The target was a WapI family immunity protein from Deinococcus pimensis.

Target sequence: MQLQDGRVSFSLDITNYQFPQIDNDAWEADWLNIRVRLQYAEHTWTHDDPSLTTFEVQAWTDWLEDVAQHLDTFAAWRRSRLTTMIAFTEPNLCFEVLDHHPTGAPATLRVYLGLESRPPFFALLNHVGPDSNPDDVWIEFPLDGRTLRRTIDRLREQLERYPVRVGLPHIPPTT

Starting minibinder sequence: MKRISDRQVAYYYDQYGFEGALKAAYLIERYRFGDEALSFEEVGEEIIKEFPELKEVYEEYKRQ

Co-folded model of the target and the binder:
């Protein structure tokens, strides 16, 4: 999938399962090698890391679909939730949806970049918090119905290639 | 020491309800701790420690 705003871009692709030959461990089978590509003006960077699972990509896709369905009632949607962020087991990536974009788009997607997903040019990017921790940086993109549909479709295509193998556990009956 | 990420629990609850949050939190617990992981019930109790506002939802879920 790809997000673009002028000379700023973020793309994410699934390159393979982390353990493509695993046949006996329930949940390690779902870890994915993730390729992140960043552009910020003339600066470009690519990094591969096992930072997401199949069910986390599915959850991210479901979250984007929920945002897309509520763009017309976005303020009410945001108020109905405990959070407008999606975070993952590994803190490499995190996403947040904010209200309104300066371009006039109904929402903003903020992409947080941490650990191995933080680019070497992070000092040029936005920072989180007053103590300027270099591990907390982000970029933002305008988010509208067309961008959401394209992003969702791209993620679903990648999940079809790398489907959930084990997934979420069955909850046993209480008592 | 915090066992369960509040951001992940909040997200999974918002998307899938309490059962979905419990399933996801347990899967993450298994990832992090393996054979030392909390049980489903213990994970449920940890969620309520972080989100006491979900206590009635958890009690309703347990009655099913």

All structures were computed models, and all binding outcomes were predictions drawn from them rather than measurements.

The D14M/F51W mutant was compared with the starting design, the initial running best, and its predicted binding was far worse. Binder Asp14 had formed a salt bridge with target Arg81 and hydrogen bonds to the target backbone at Leu82 and Thr83, while binder Phe51 had rested against that leucine. Methionine could not supply those polar interactions, but the mutant could not be placed reliably, and neither substitution could be singled out.

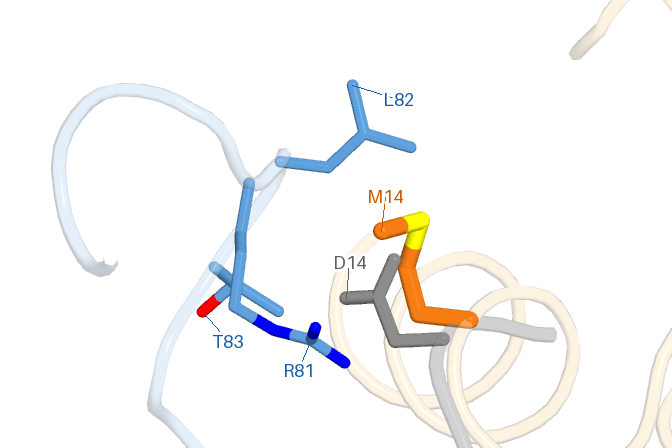
D14M beside target Arg81, Leu82 and Thr83, with the old side chain in gray, the new one in orange and target residues in blue. Here and below, any dashes link polar atoms that lie close in one sampled model; the text goes by what most predictions agree on, which may be fewer bonds.

With Q8N, predicted binding stayed about level with the running best. Binder Gln8 had lain against target Ala87 and Phe88, whereas the shorter asparagine hydrogen-bonded to the Ala87 backbone, apparently an even exchange. The substitution was not retained.

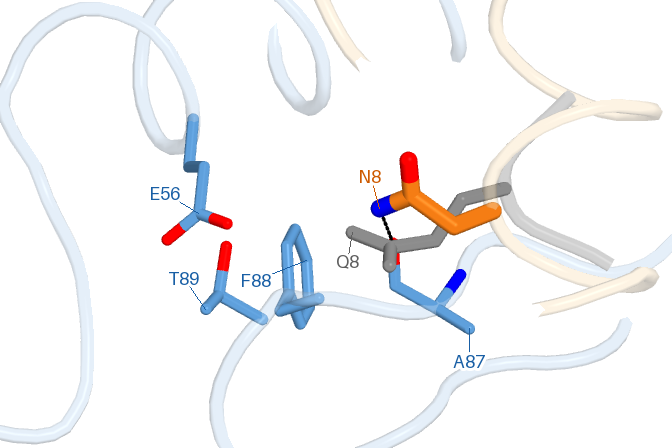
Q8N beside target Glu56, Ala87, Phe88 and Thr89.

Introducing A10S/E53V lowered the binder's predicted affinity. Binder Ser10 kept alanine's contacts with target Leu82 and Thr83, while binder Val53 lost glutamate's glancing contact with Leu82. The binder's second helix also lost contacts with target Leu168 and Ile171, suggesting a shift in seating that could not be assigned to either substitution.

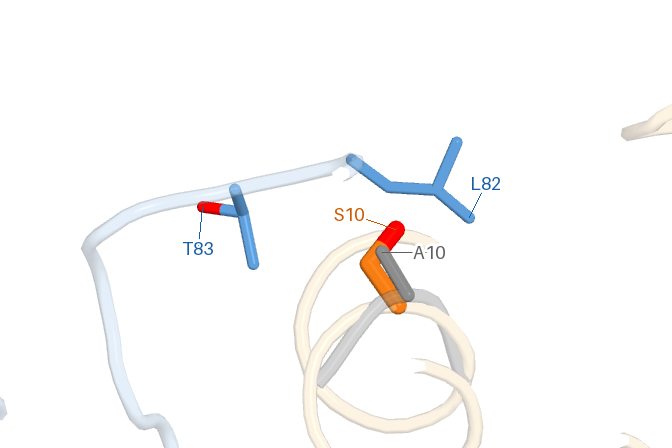
A10S beside target Leu82 and Thr83.

The affinity predicted for R32M showed no real departure from the running best. Neither side chain at this position in the binder's second helix engaged the target steadily, and a lost contact between binder Phe40 and target Pro169 had no evident cost.

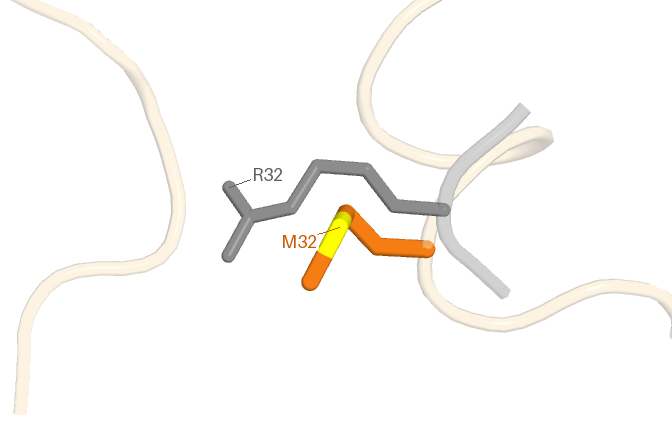
R32M, with no target residue near enough to be drawn.

Had the binder taken on Q15M, little change in binding would have been expected. Binder Gln15 had touched target Trp63 and hydrogen-bonded to target Arg81. Methionine gave up that bond but lay along Asp62, Trp63 and Asp66 of the target helix, which may have compensated. The starting design remained the running best.

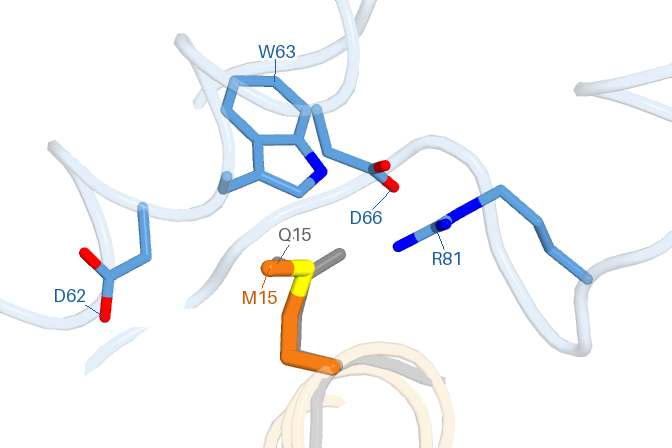
Q15M beside target Asp62, Trp63, Asp66 and Arg81.

Set against the running best, the L27F/F40Y mutant was predicted to bind better. Binder Phe27 kept leucine's contacts with target Trp27, Phe55 and Pro169 and also reached Trp31, Thr89 and Leu168, a largely nonpolar patch suited to a broad ring. Binder Tyr40, with its added hydroxyl, formed hydrogen bonds to the target backbone at Pro169 and His170. Either change could have accounted for the gain, and both were carried forward.

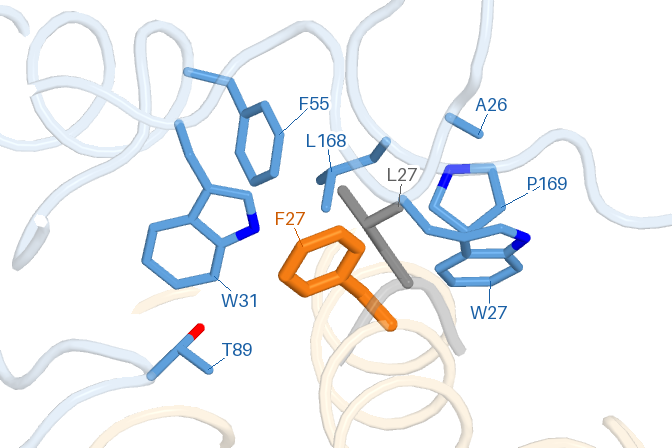
L27F among target Trp27, Trp31, Phe55, Thr89, Leu168 and Pro169.

With Y11F, predicted binding improved on the new running best. Binder Phe11 lost tyrosine's hydrogen bond to the backbone of target Ala59 but still nestled against target Ala59, Trp63 and Ile86. In such nonpolar surroundings, the bond may not have repaid the cost of stripping water from the hydroxyl. Y11F was kept.

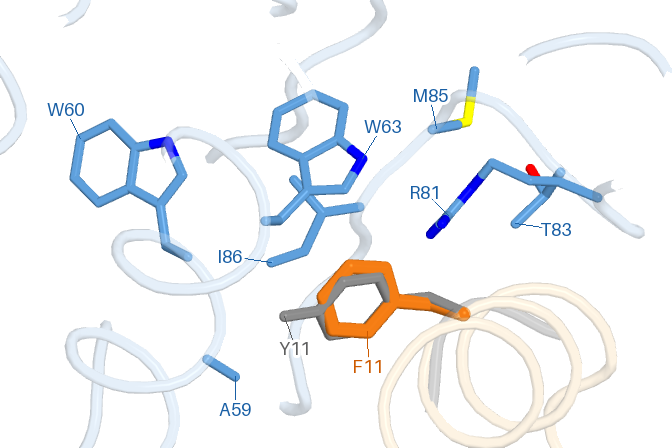
Y11F with nearby target residues, including Ala59, Trp63 and Ile86.

Introducing D14Y/Y31Q sharply lowered predicted affinity. Tyrosine removed the charge with which binder Asp14 had paired with target Arg81. Glutamine replaced binder Tyr31, which had leaned on target Trp31 and Thr89 and hydrogen-bonded to target Glu90. No dependable arrangement of the complex emerged, so the new contacts were unknown.

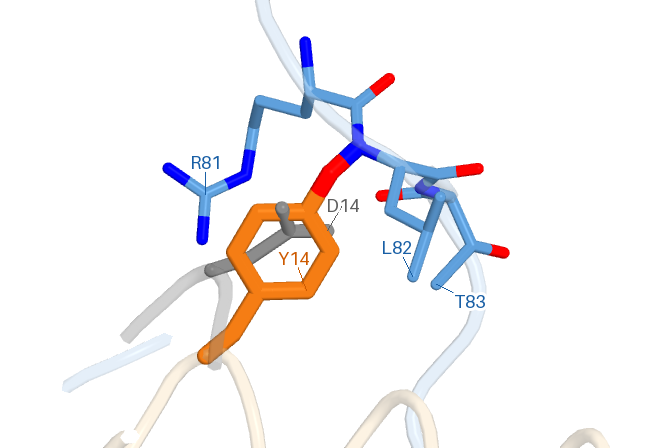
D14Y beside target Arg81, Leu82 and Thr83.

The affinity computed for A10G/D14Q showed a steep decline from the running best. Binder Gln14 preserved the hydrogen bonds to the target backbone at Leu82 and Thr83 but lost the salt bridge to target Arg81. Binder Gly10 only grazed the leucine and threonine that alanine had pressed against. The missing charge, the thinner packing and glycine's tendency to loosen helices could each have contributed.

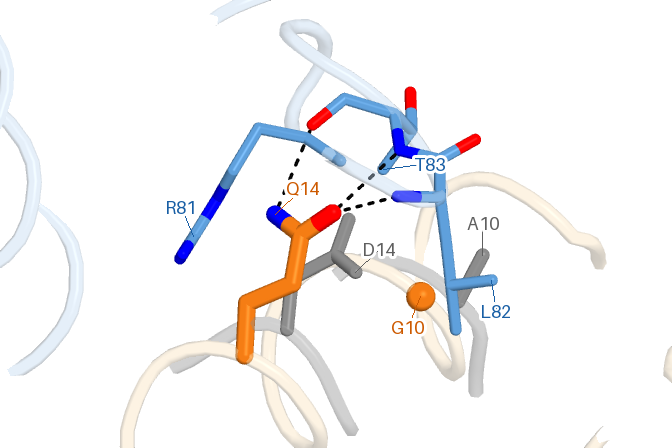
A10G/D14Q beside target Arg81, Leu82 and Thr83.

Adopting A10L/Y31N would have left predicted binding about where it was. Binder Leu10 touched target Leu82 and Thr83 as alanine had. Binder Asn31 retained contact with target Thr89 but lost Trp31 and the hydrogen bond to Glu90. Those interactions therefore seemed dispensable, unless the leucine or new contacts with target Thr53 and Thr89 offset their loss. The pair was not kept.

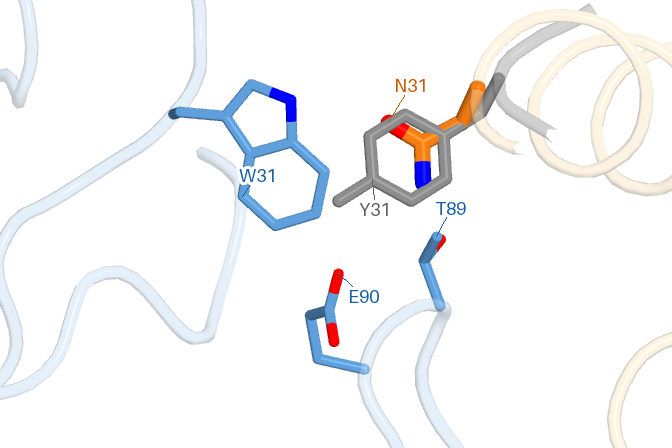
Y31N beside target Trp31, Thr89 and Glu90.

The A10K mutant was judged equivalent to the running best in predicted binding and did not replace it. Binder Lys10 maintained the contacts with target Leu82 and Thr83, presumably through its hydrocarbon stem, although binder Phe51 lost contact with Leu82. The position appeared to accept a longer side chain without benefit.

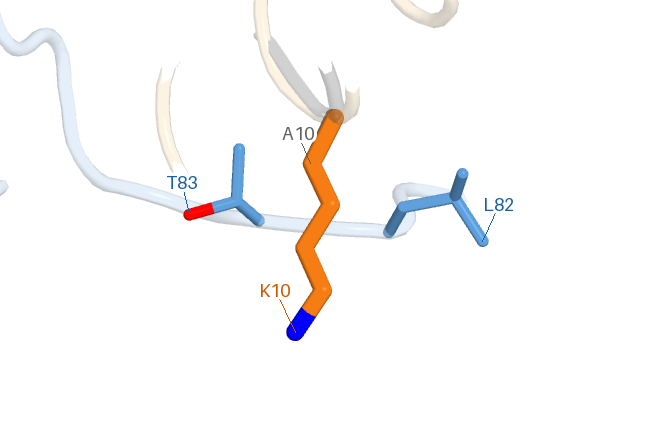
A10K beside target Leu82 and Thr83.

With Q15H/Y26N, predicted binding deteriorated greatly. Binder His15 reproduced glutamine's contacts with target Trp63 and Arg81, whereas binder Asn26 lost tyrosine's contact with target Pro169. Binder Tyr40 also lost its hydrogen bond to that proline's backbone. Aromatic rings pack well against proline, so removing one was a plausible cause, though histidine could not be excluded.

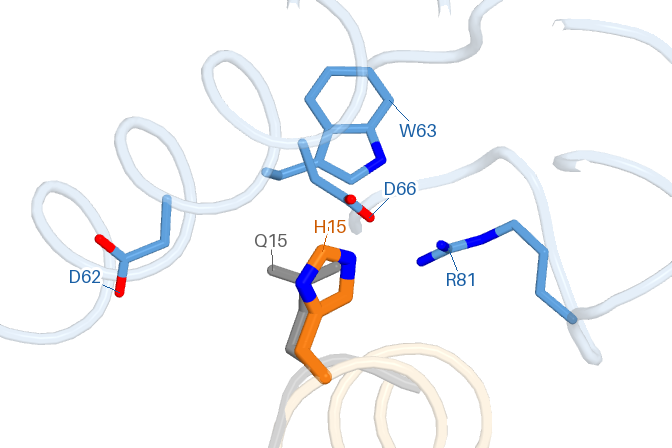
Q15H beside target Asp62, Trp63, Asp66 and Arg81.

Introducing D14N/Y31H reduced the modelled affinity. Binder His31 kept most of tyrosine's contacts, including the hydrogen bond to target Glu90. Binder Asn14 still bonded to the target backbone at Leu82 and Thr83 but, being neutral, made no salt bridge with target Arg81. This pointed to the charge without isolating it, especially as binder Tyr40 also lost its bond to target Pro169.

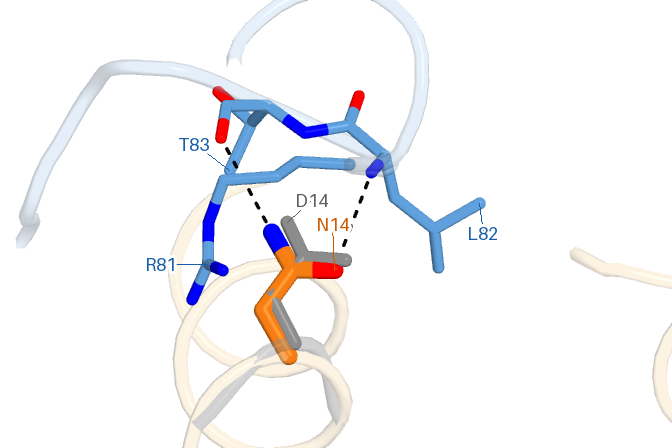
D14N beside target Arg81, Leu82 and Thr83.

The affinity predicted for Q8N/Y26F was an improvement over the running best. Binder Asn8 traded contact with target Phe88 for a hydrogen bond to the Ala87 backbone, and binder Phe26 stayed against target Pro169. Binder Phe27 and Ile28 gained contacts with target Thr53 and Thr89, respectively. Q8N alone had been neutral, hinting that removal of the hydroxyl helped, but that comparison involved an earlier design. Both substitutions were carried forward.

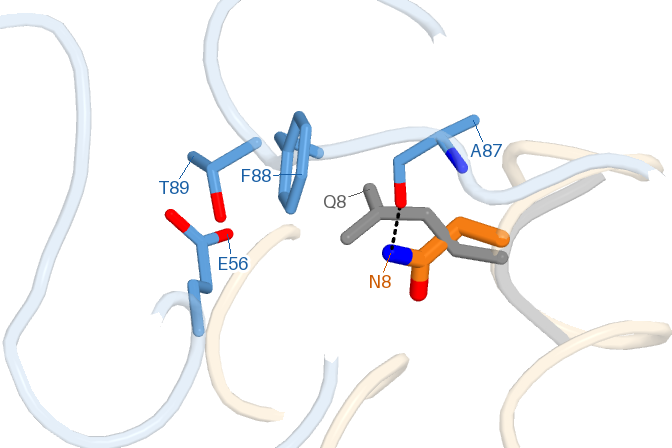
Q8N near target Glu56, Ala87, Phe88 and Thr89.

Had the binder taken on Q15A/L54G, a large loss of binding would have been expected. Binder Ala15 lost glutamine's contact with target Trp63 and its hydrogen bond to target Arg81, while binder Gly54 lost leucine's marginal contact with target Leu82. The binder's second helix also gave up some contacts with target Ile171. Alanine may have been too short, or glycine may have destabilized the binder's fourth helix.

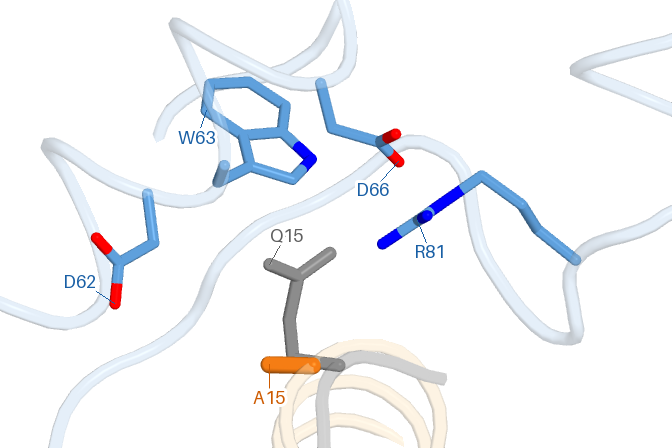
Q15A beside target Asp62, Trp63, Asp66 and Arg81.

Compared with the running best, the A24W/Y40M mutant was predicted to bind far worse. Binder Trp24 settled against target Leu168, which alanine had scarcely reached. Binder Met40, however, lost tyrosine's hydrogen bond to the target backbone at His170 and its packing against target Ile171 and Pro172. Release of this loop or crowding by tryptophan could have explained the decline.

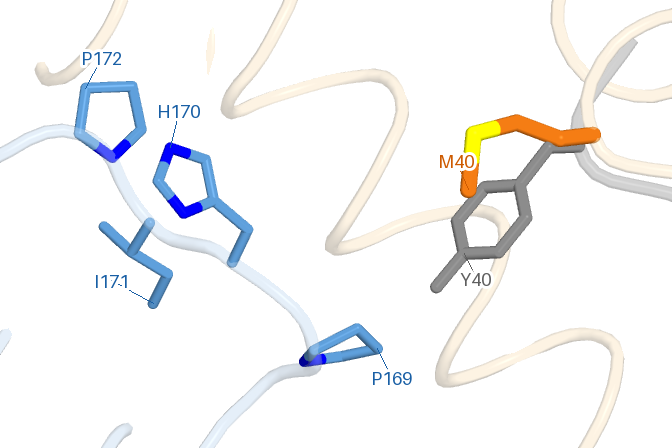
Y40M beside target Pro169, His170, Ile171 and Pro172.

The best design overall thus carried Q8N/Y11F/Y26F/L27F/F40Y. Its interface was modelled with confidence, and it was predicted to bind far better than the starting design.

Final sequence: MKRISDRNVAFYYDQYGFEGALKAAFFIERYRFGDEALSYEEVGEEIIKEFPELKEVYEEYKRQ

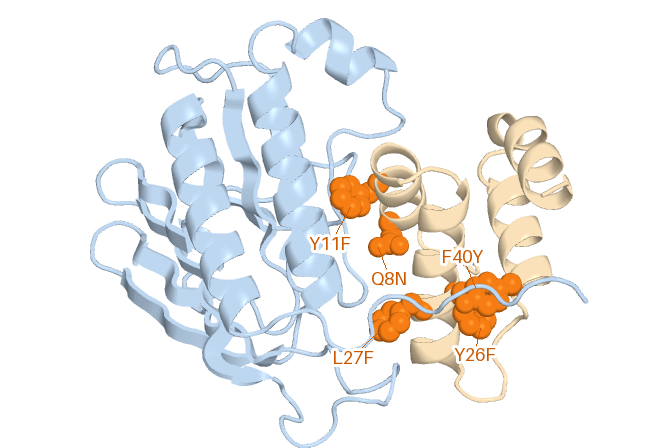
The final complex, with the target in pale blue, the binder in pale orange and the substituted side chains as orange spheres.

Taken together, the predictions favored aromatic rings on the target's nonpolar surfaces: binder Phe11 against target Ala59, Trp63 and Ile86, binder Phe26 against target Pro169, and binder Phe27 in the patch around target Trp31 and Phe55. A hydroxyl was better omitted at binder position 11, and possibly at 26, whereas that of binder Tyr40 found a partner in the target backbone at His170. The predictions also favored aspartate at binder position 14, pairing with target Arg81 and the adjoining backbone, and glutamine or methionine at position 15 to reach target Trp63.

Binder positions 8, 10, 31 and 32 tolerated some variation. The changes to avoid, on these predictions, were replacing binder Asp14, removing the rings at positions 26 or 40, and placing glycine in the binder's helices, although each of these warnings rested on mutants with paired substitutions.